The target is a GNAT-family acetyltransferase from Lactobacillus. Its binding site spans strands, helices and loops, mixing hydrophobic side chains with scattered charges.

Target sequence: MKIAAIEEDLFSYNIYVAAIDEKIVAFVAFSDDELAWLYVDPSFQKQGIGSKLIEFSLTKMKRPTYLEVLTGNPAKSLYLHKGFKFLQHESGKMPGNETFHVEVDLLIYK

The starting design was a 65-residue minibinder with two strands followed by two helices: MSKKFRIIHDWNAKDGGGEKELNLTPEEARKILLEALKSILEKEIEVADGVYREYLEELYDLLFN

In silico complex, binder last:
Amino acid sequence: MKIAAIEEDLFSYNIYVAAIDEKIVAFVAFSDDELAWLYVDPSFQKQGIGSKLIEFSLTKMKRPTYLEVLTGNPAKSLYLHKGFKFLQHESGKMPGNETFHVEVDLLIYK
Amino acid sequence: MSKKFRIIHDWNAKDGGGEKELNLTPEEARKILLEALKSILEKEIEVADGVYREYLEELYDLLFN
Repeated sequence: MKIAAIEEDLFSYNIYVAAIDEKIVAFVAFSDDELAWLYVDPSFQKQGIGSKLIEFSLTKMKRPTYLEVLTGNPAKSLYLHKGFKFLQHESGKMPGNETFHVEVDLLIYK
Repeated sequence: MSKKFRIIHDWNAKDGGGEKELNLTPEEARKILLEALKSILEKEIEVADGVYREYLEELYDLLFN
């Protein structure tokens, strides 16, 4: 059981949320040089919330900054639209589960 | 180890939204975010497919099961 490792990873970042009528519908987690988590409630997608959270995060981060986007994650197109560029493909393991293989693209924002 | 938990934007706020800092203990902030993440992941899993869906399902299990 590895729940503590991935939860600790999440809360090691600066976390900001977007709320509608007191309901959290999205959040972003980032450090000085890594945009690590971005999730938007599917019921509220296509309203610019993800774009706004990315823009906000970039105002707080150093440059260059980086993110890893999972293979198949539809957010990759949004990151590219916001100005992130492909740097390299990477393979690794899921934090908290060393038996779970992941493939990501490393993107850079200069 | 805890980071501040903030409201960046409220799309339906009558004051036009904005950045709002909540006065929560680290434990309260963690609970509120994890509850929101649980709901968001449940919905995202319903619409995702392929290896991305598999990742989301494992993430959900690590956090909530």

All structures and outcomes here are computed predictions, with no binding measurements behind them. Each round mutated the current lead, initially the starting design. Residues belong to the binder unless assigned to the target.

## Round 1: Positions 3, 6, 9 and 37

Histidine in place of Lys3, tyrosine in place of both Arg6 and His9, and glutamate in place of Leu37 were predicted to weaken binding greatly. Glu37, in the first helix, still lay against target Phe27, probably a poor setting for a charge. The second helix also lost contacts with target Trp37, Tyr39 and Met94.

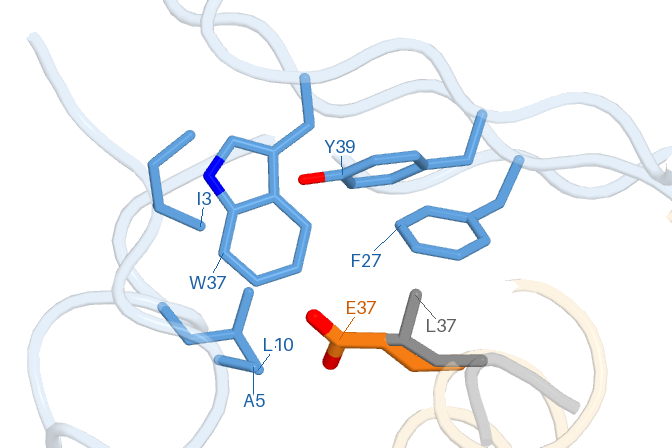
Glutamate (new, orange) in place of Leu37 (old, gray), near target Leu10, Phe27 and Tyr39 (blue). Here and below, any dashes link polar atoms that lie close in one sampled model; a bond that most other predictions lack is treated as absent in the text.

## Round 2: Positions 10 and 44

With tyrosine in place of Asp10 and glutamine in place of Glu44, the binder outperformed the starting design in predicted binding. Asp10 had only grazed the target, whereas Tyr10 paired its backbone with target Ile15 and packed against target Val17 and Ile24, apparently reseating the first strand. Gln44 exchanged a hydrogen bond to target Gln45 for one to the backbone of target Val40. Both mutations were carried forward.

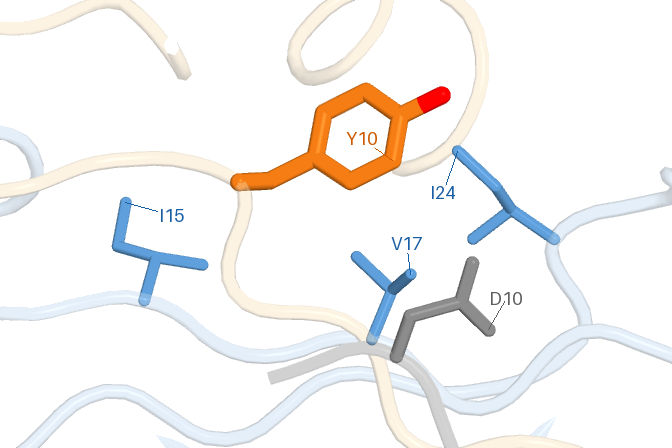
Tyrosine in place of Asp10, near target Ile15, Val17 and Ile24, with the old binder laid onto the new pose.

## Round 3: Positions 34, 36, 43 and 52

Phenylalanine in place of Leu34 and Ala36, tryptophan in place of Lys43 and glutamine in place of Tyr52 sharply weakened modelled binding. Phe36 reached more target residues, but Gln44 lost its contacts, suggesting that added bulk displaced the first helix. Gln52 hydrogen-bonded to target Asn73, giving up the ring's packing along target Gly72 to Pro74.

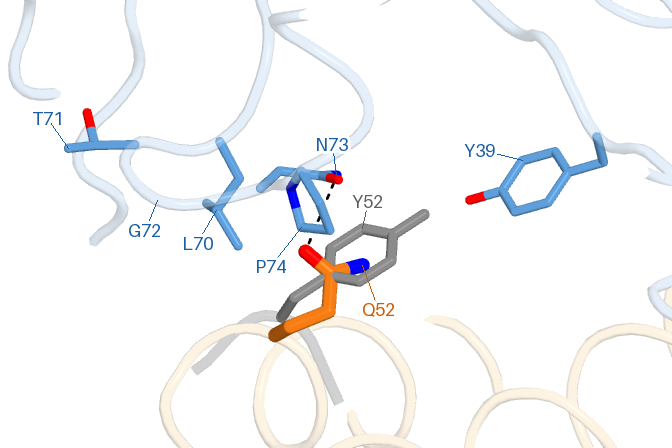
Glutamine in place of Tyr52, near target Gly72, Asn73 and Pro74.

## Round 4: Positions 30 and 65

Phenylalanine in place of Arg30 and tyrosine in place of Asn65 were predicted to leave the binder far less able to bind. Position 65 made no steady contact in either form. Phe30 reached target Ile3 but could not keep arginine's salt bridge to target Glu7. The pose shifted, perhaps because that bridge had helped anchor it.

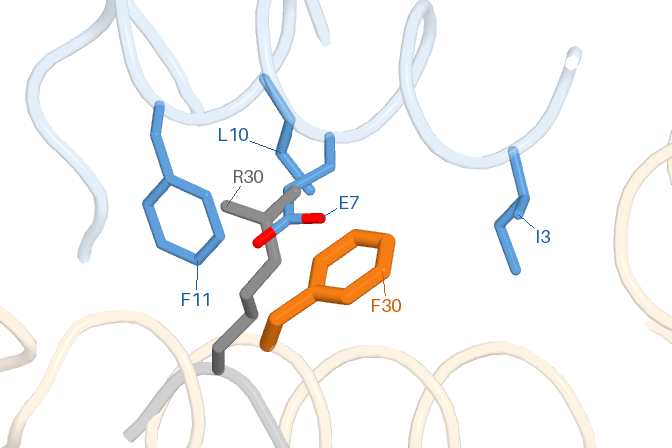
Phenylalanine in place of Arg30, near target Ile3, Glu7 and Phe11.

## Round 5: Positions 5, 34, 55 and 64

The prediction for tyrosine in place of Phe5, proline in place of Leu34, and arginine in place of Tyr55 and Phe64 was much weaker binding. The pose moved, and loop residue 5 left target Ala18, Ile20, Ile49 and Lys52. Arg55 retained only target Leu70 from a hydrophobic patch, while proline probably distorted the first helix.

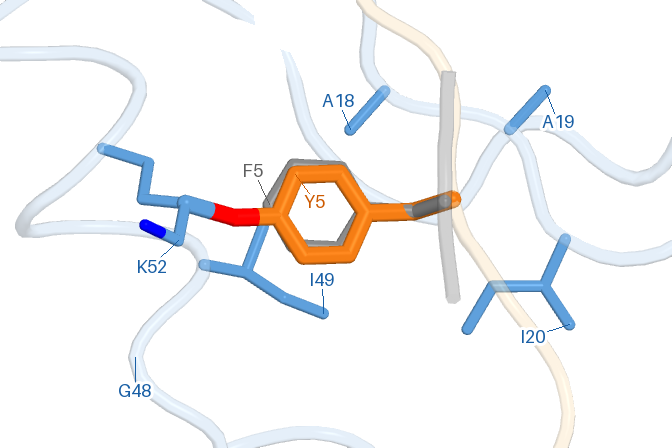
Tyrosine in place of Phe5, near target Ala18, Ile20, Ile49 and Lys52.

## Round 6: Positions 7, 11, 13 and 64

A binder carrying valine in place of Ile7, lysine in place of Trp11, isoleucine in place of Ala13 and leucine in place of Phe64 was computed to underperform the current lead. Trp11 had packed against and hydrogen-bonded to target Phe11 and Ile15; lysine did neither. Val7 and Ile13 found different partners, suggesting that the strand had slipped.

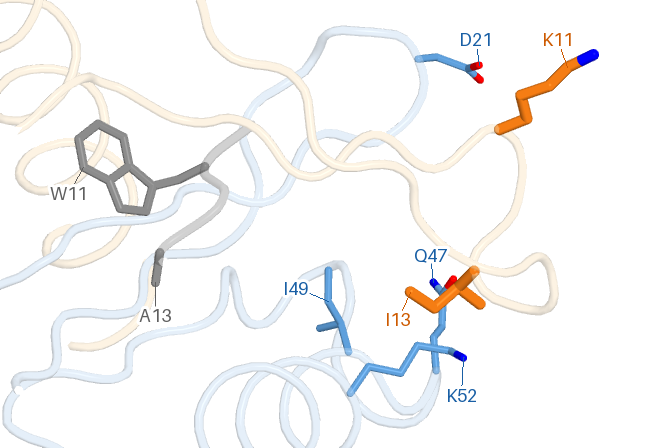
Isoleucine in place of Ala13 and lysine in place of Trp11, near target Asp21, Ile49 and Lys52, with the old binder laid onto the new pose.

## Round 7: Positions 34 and 40

Proline in place of Leu34 and alanine in place of Ile40 greatly weakened predicted binding. Proline, which lacks the amide hydrogen a helix uses, lost touch with target Glu7 and Phe11. Alanine seemed too short to fill isoleucine's space against target Val25, Tyr39 and Asp41.

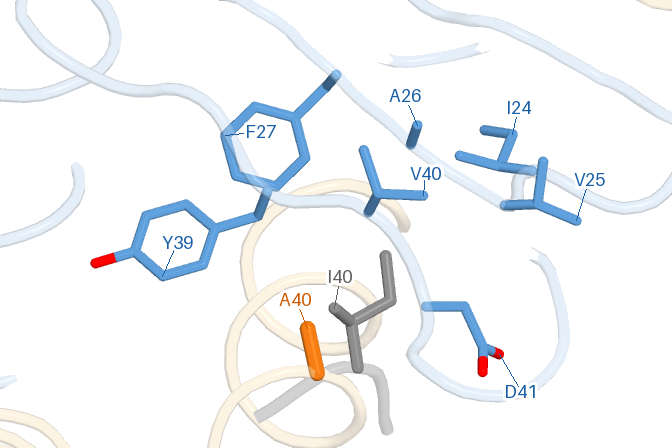
Alanine in place of Ile40, near target Val25, Tyr39 and Asp41.

## Round 8: Positions 12, 37, 40 and 52

Aspartate in place of Asn12, valine in place of Leu37, and histidine in place of Ile40 and Tyr52 left the modelled binder much less able to bind. Val37 still met target Phe27, but His40 kept only target Tyr39 and His52 only target Asn73. This thinner packing may explain why the pose shifted.

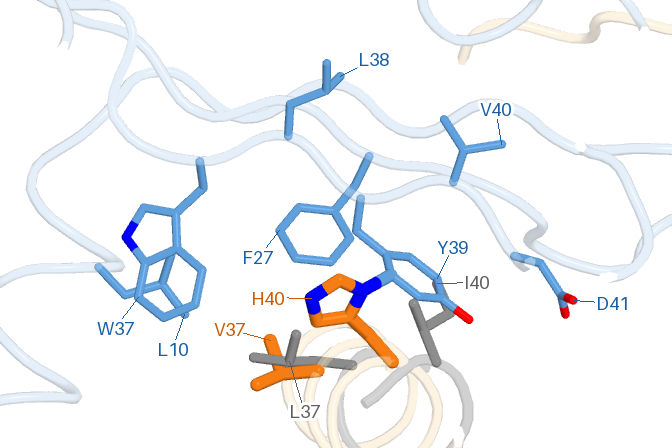
Histidine in place of Ile40 and valine in place of Leu37, near target Phe27 and Tyr39.

## Round 9: Positions 43 and 54

Tyrosine in place of both Lys43 and Glu54 was predicted to leave binding about unchanged. Position 43 lost its salt bridge to target Asp41 but also shed a like charge near target Lys23, while Tyr54 gained packing against target Phe100. Gains and losses may have cancelled, and the current lead stayed.

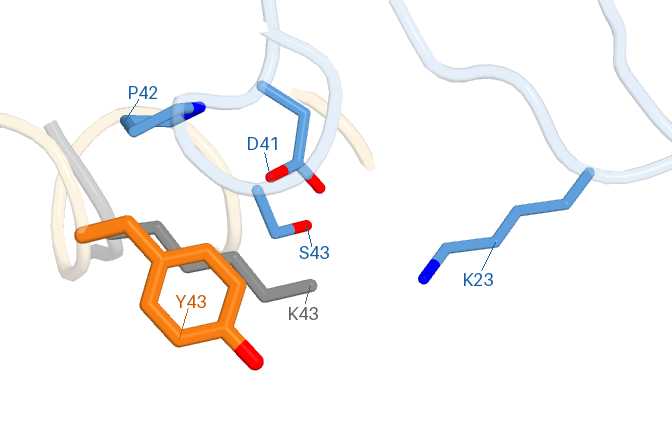
Tyrosine in place of Lys43, near target Lys23, Asp41 and Pro42.

## Round 10: Positions 37, 43, 44 and 62

With proline in place of Leu37, methionine in place of Lys43, phenylalanine in place of Gln44 and isoleucine in place of Leu62, predicted binding fell far below the current lead's. No reliable pose emerged, so contacts could not explain the result. A mid-helix proline, where leucine had met target Phe27, was one plausible cause.

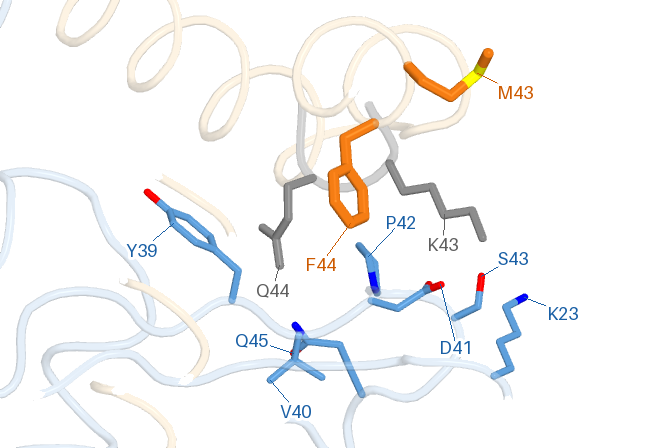
Methionine in place of Lys43 and phenylalanine in place of Gln44, laid onto the earlier pose near target Val40, Asp41 and Pro42.

## Round 11: Positions 14, 56, 59 and 64

Tyrosine in place of Lys14 and Leu59, lysine in place of Leu56 and isoleucine in place of Phe64 severely weakened computed binding. The variant could not be placed with confidence. The two leucines had together covered target Ile6, Trp37, Tyr39 and Met94, a surface that may tolerate charge or extra bulk poorly.

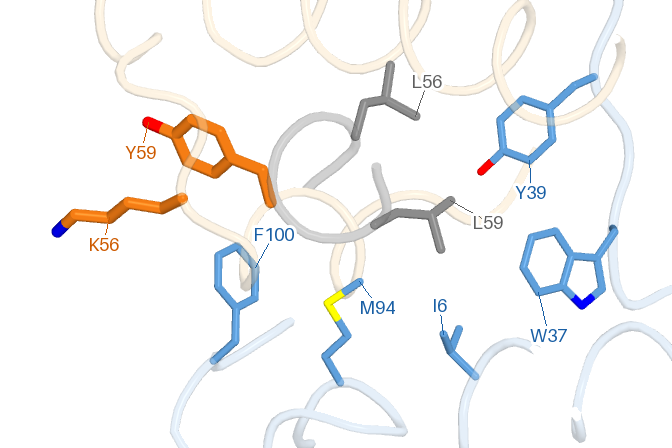
Tyrosine in place of Leu59 and lysine in place of Leu56, laid onto the earlier pose near target Trp37, Tyr39 and Met94.

## Round 12: Positions 55 and 58

Methionine in place of Tyr55 and valine in place of Glu58 were predicted to leave the binder about as able to bind. Met55 preserved packing against target Leu70, Met94 and Phe100, though not Val102, so a ring seemed dispensable. Val58 replaced a hydrogen bond to target Asn97 with packing. Neither mutation was kept.

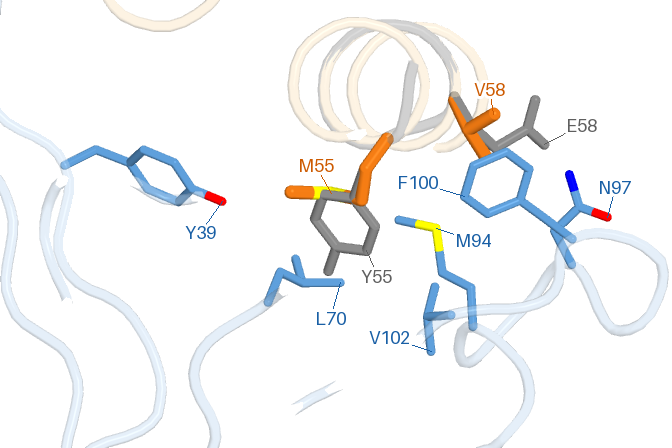
Methionine in place of Tyr55 and valine in place of Glu58, near target Met94, Asn97 and Phe100.

## Round 13: Positions 34 and 56

For proline in place of Leu34 and lysine in place of Leu56, the prediction was far weaker binding. Pro34 kept target Phe11, but both it and Arg30 lost target Glu7, consistent with a disturbed helix. Lys56 merely brushed target Tyr39, against which leucine had packed.

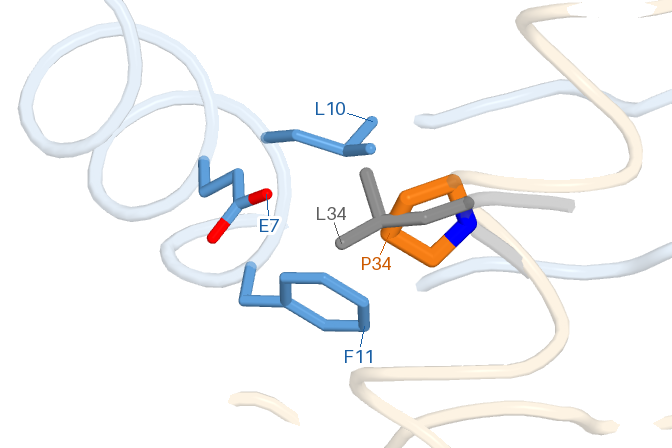
Proline in place of Leu34, near target Glu7, Leu10 and Phe11.

## Round 14: Positions 4 and 43

The binder with isoleucine in place of Lys4 and threonine in place of Lys43 underperformed the current lead in modelled binding. Thr43 still touched target Asp41, without the salt bridge. Since that loss had been tolerated in round 9, a likelier cause was the shifted pose, which took Phe5 off target Ala18, Ile20 and Ile49.

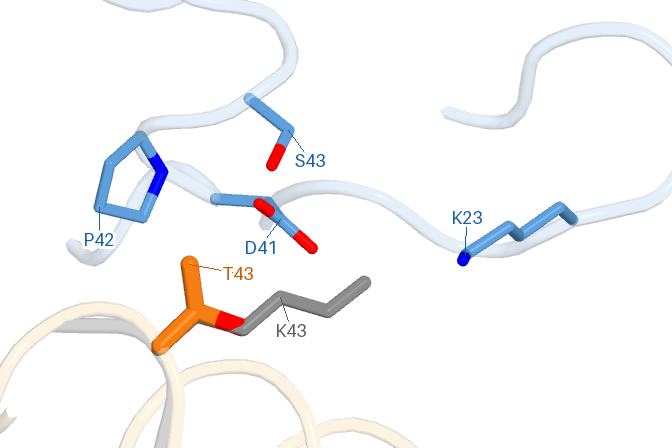
Threonine in place of Lys43, near target Lys23, Asp41 and Pro42.

## Round 15: Positions 9, 10, 19 and 55

Aspartate in place of His9, leucine in place of Tyr10, serine in place of Glu19 and phenylalanine in place of Tyr55 greatly strengthened predicted binding. Leu10 preserved the backbone pairing with target Ile15. Phe55 kept target Leu70, Met94, Phe100 and Val102, where shedding a hydroxyl may have eased burial, and Leu33 gained target Leu10 and Phe27. These modest changes did not fully explain the gain or single out one mutation. All four were carried forward.

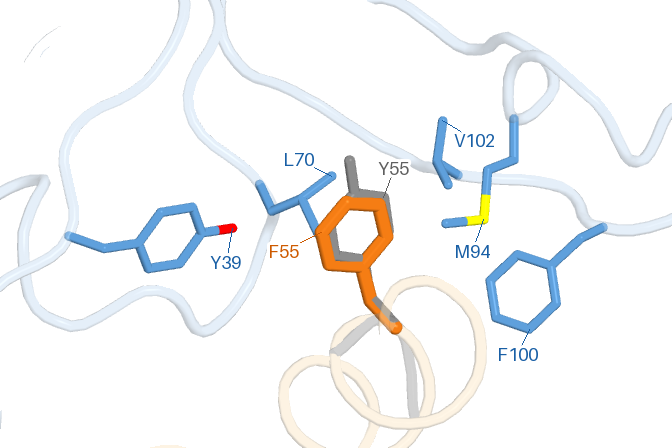
Phenylalanine in place of Tyr55, near target Leu70, Met94, Phe100 and Val102.

## Round 16: Positions 7, 30, 40 and 52

Phenylalanine in place of Ile7, methionine in place of Arg30, leucine in place of Ile40 and lysine in place of Tyr52 were computed to leave the binder less able to bind. Phe7 and Leu40 packed broadly, but this apparently did not offset losing the salt bridge to target Glu7 and the ring against target Gly72 to Pro74.

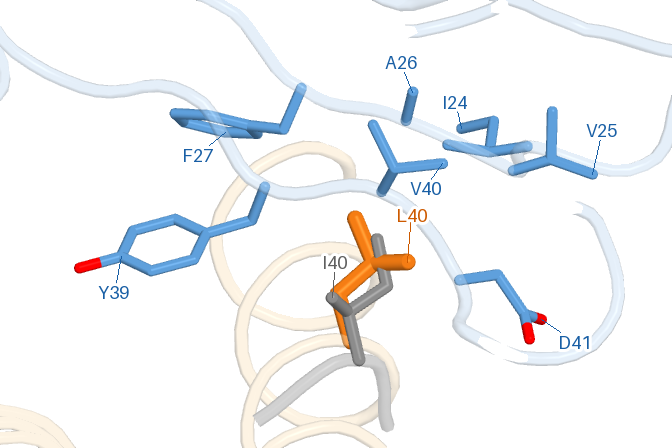
Leucine in place of Ile40, near target Val25, Ala26, Phe27 and Asp41.

## The resulting design

The best design came from round 15. It differed from the start at Asp9, Leu10, Ser19, Gln44 and Phe55, and was predicted to bind far better: MSKKFRIIDLWNAKDGGGSKELNLTPEEARKILLEALKSILEKQIEVADGVYREFLEELYDLLFN

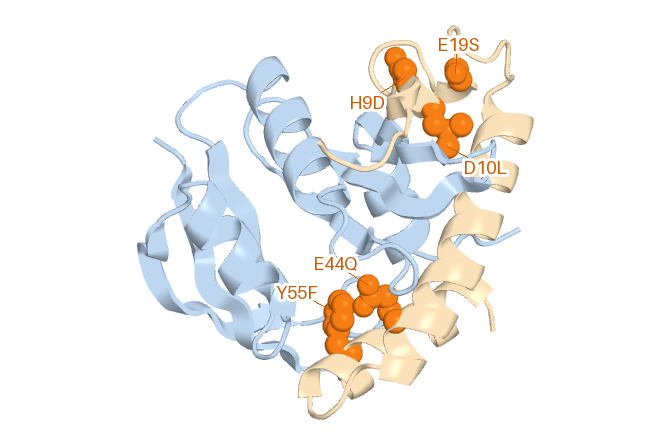
The final complex, with the target pale blue, the binder pale orange and side chains that differ from the start as orange spheres.

The predictions favored a first strand paired by its backbone with target Ile15, Val17 and Ala19, supported by hydrophobic side chains at binder positions 5, 7, 10 and 11. In the first helix, they favored Arg30 opposite target Glu7, aliphatic residues at 33, 34, 37 and 40, and Gln44 bonding to the target backbone. The second helix did best with tyrosine at 52, phenylalanine at 55, and leucines at 56 and 59 against target Tyr39 and Trp37, respectively.

Because mutations always came in groups, each preference remains an inference. Positions 43, 54 and 58 tolerated some change. The predictions disfavored variants that put proline in the first helix, replaced Arg30 or Tyr52, shortened Ile40, or introduced charge at positions 11, 37, 55 or 56.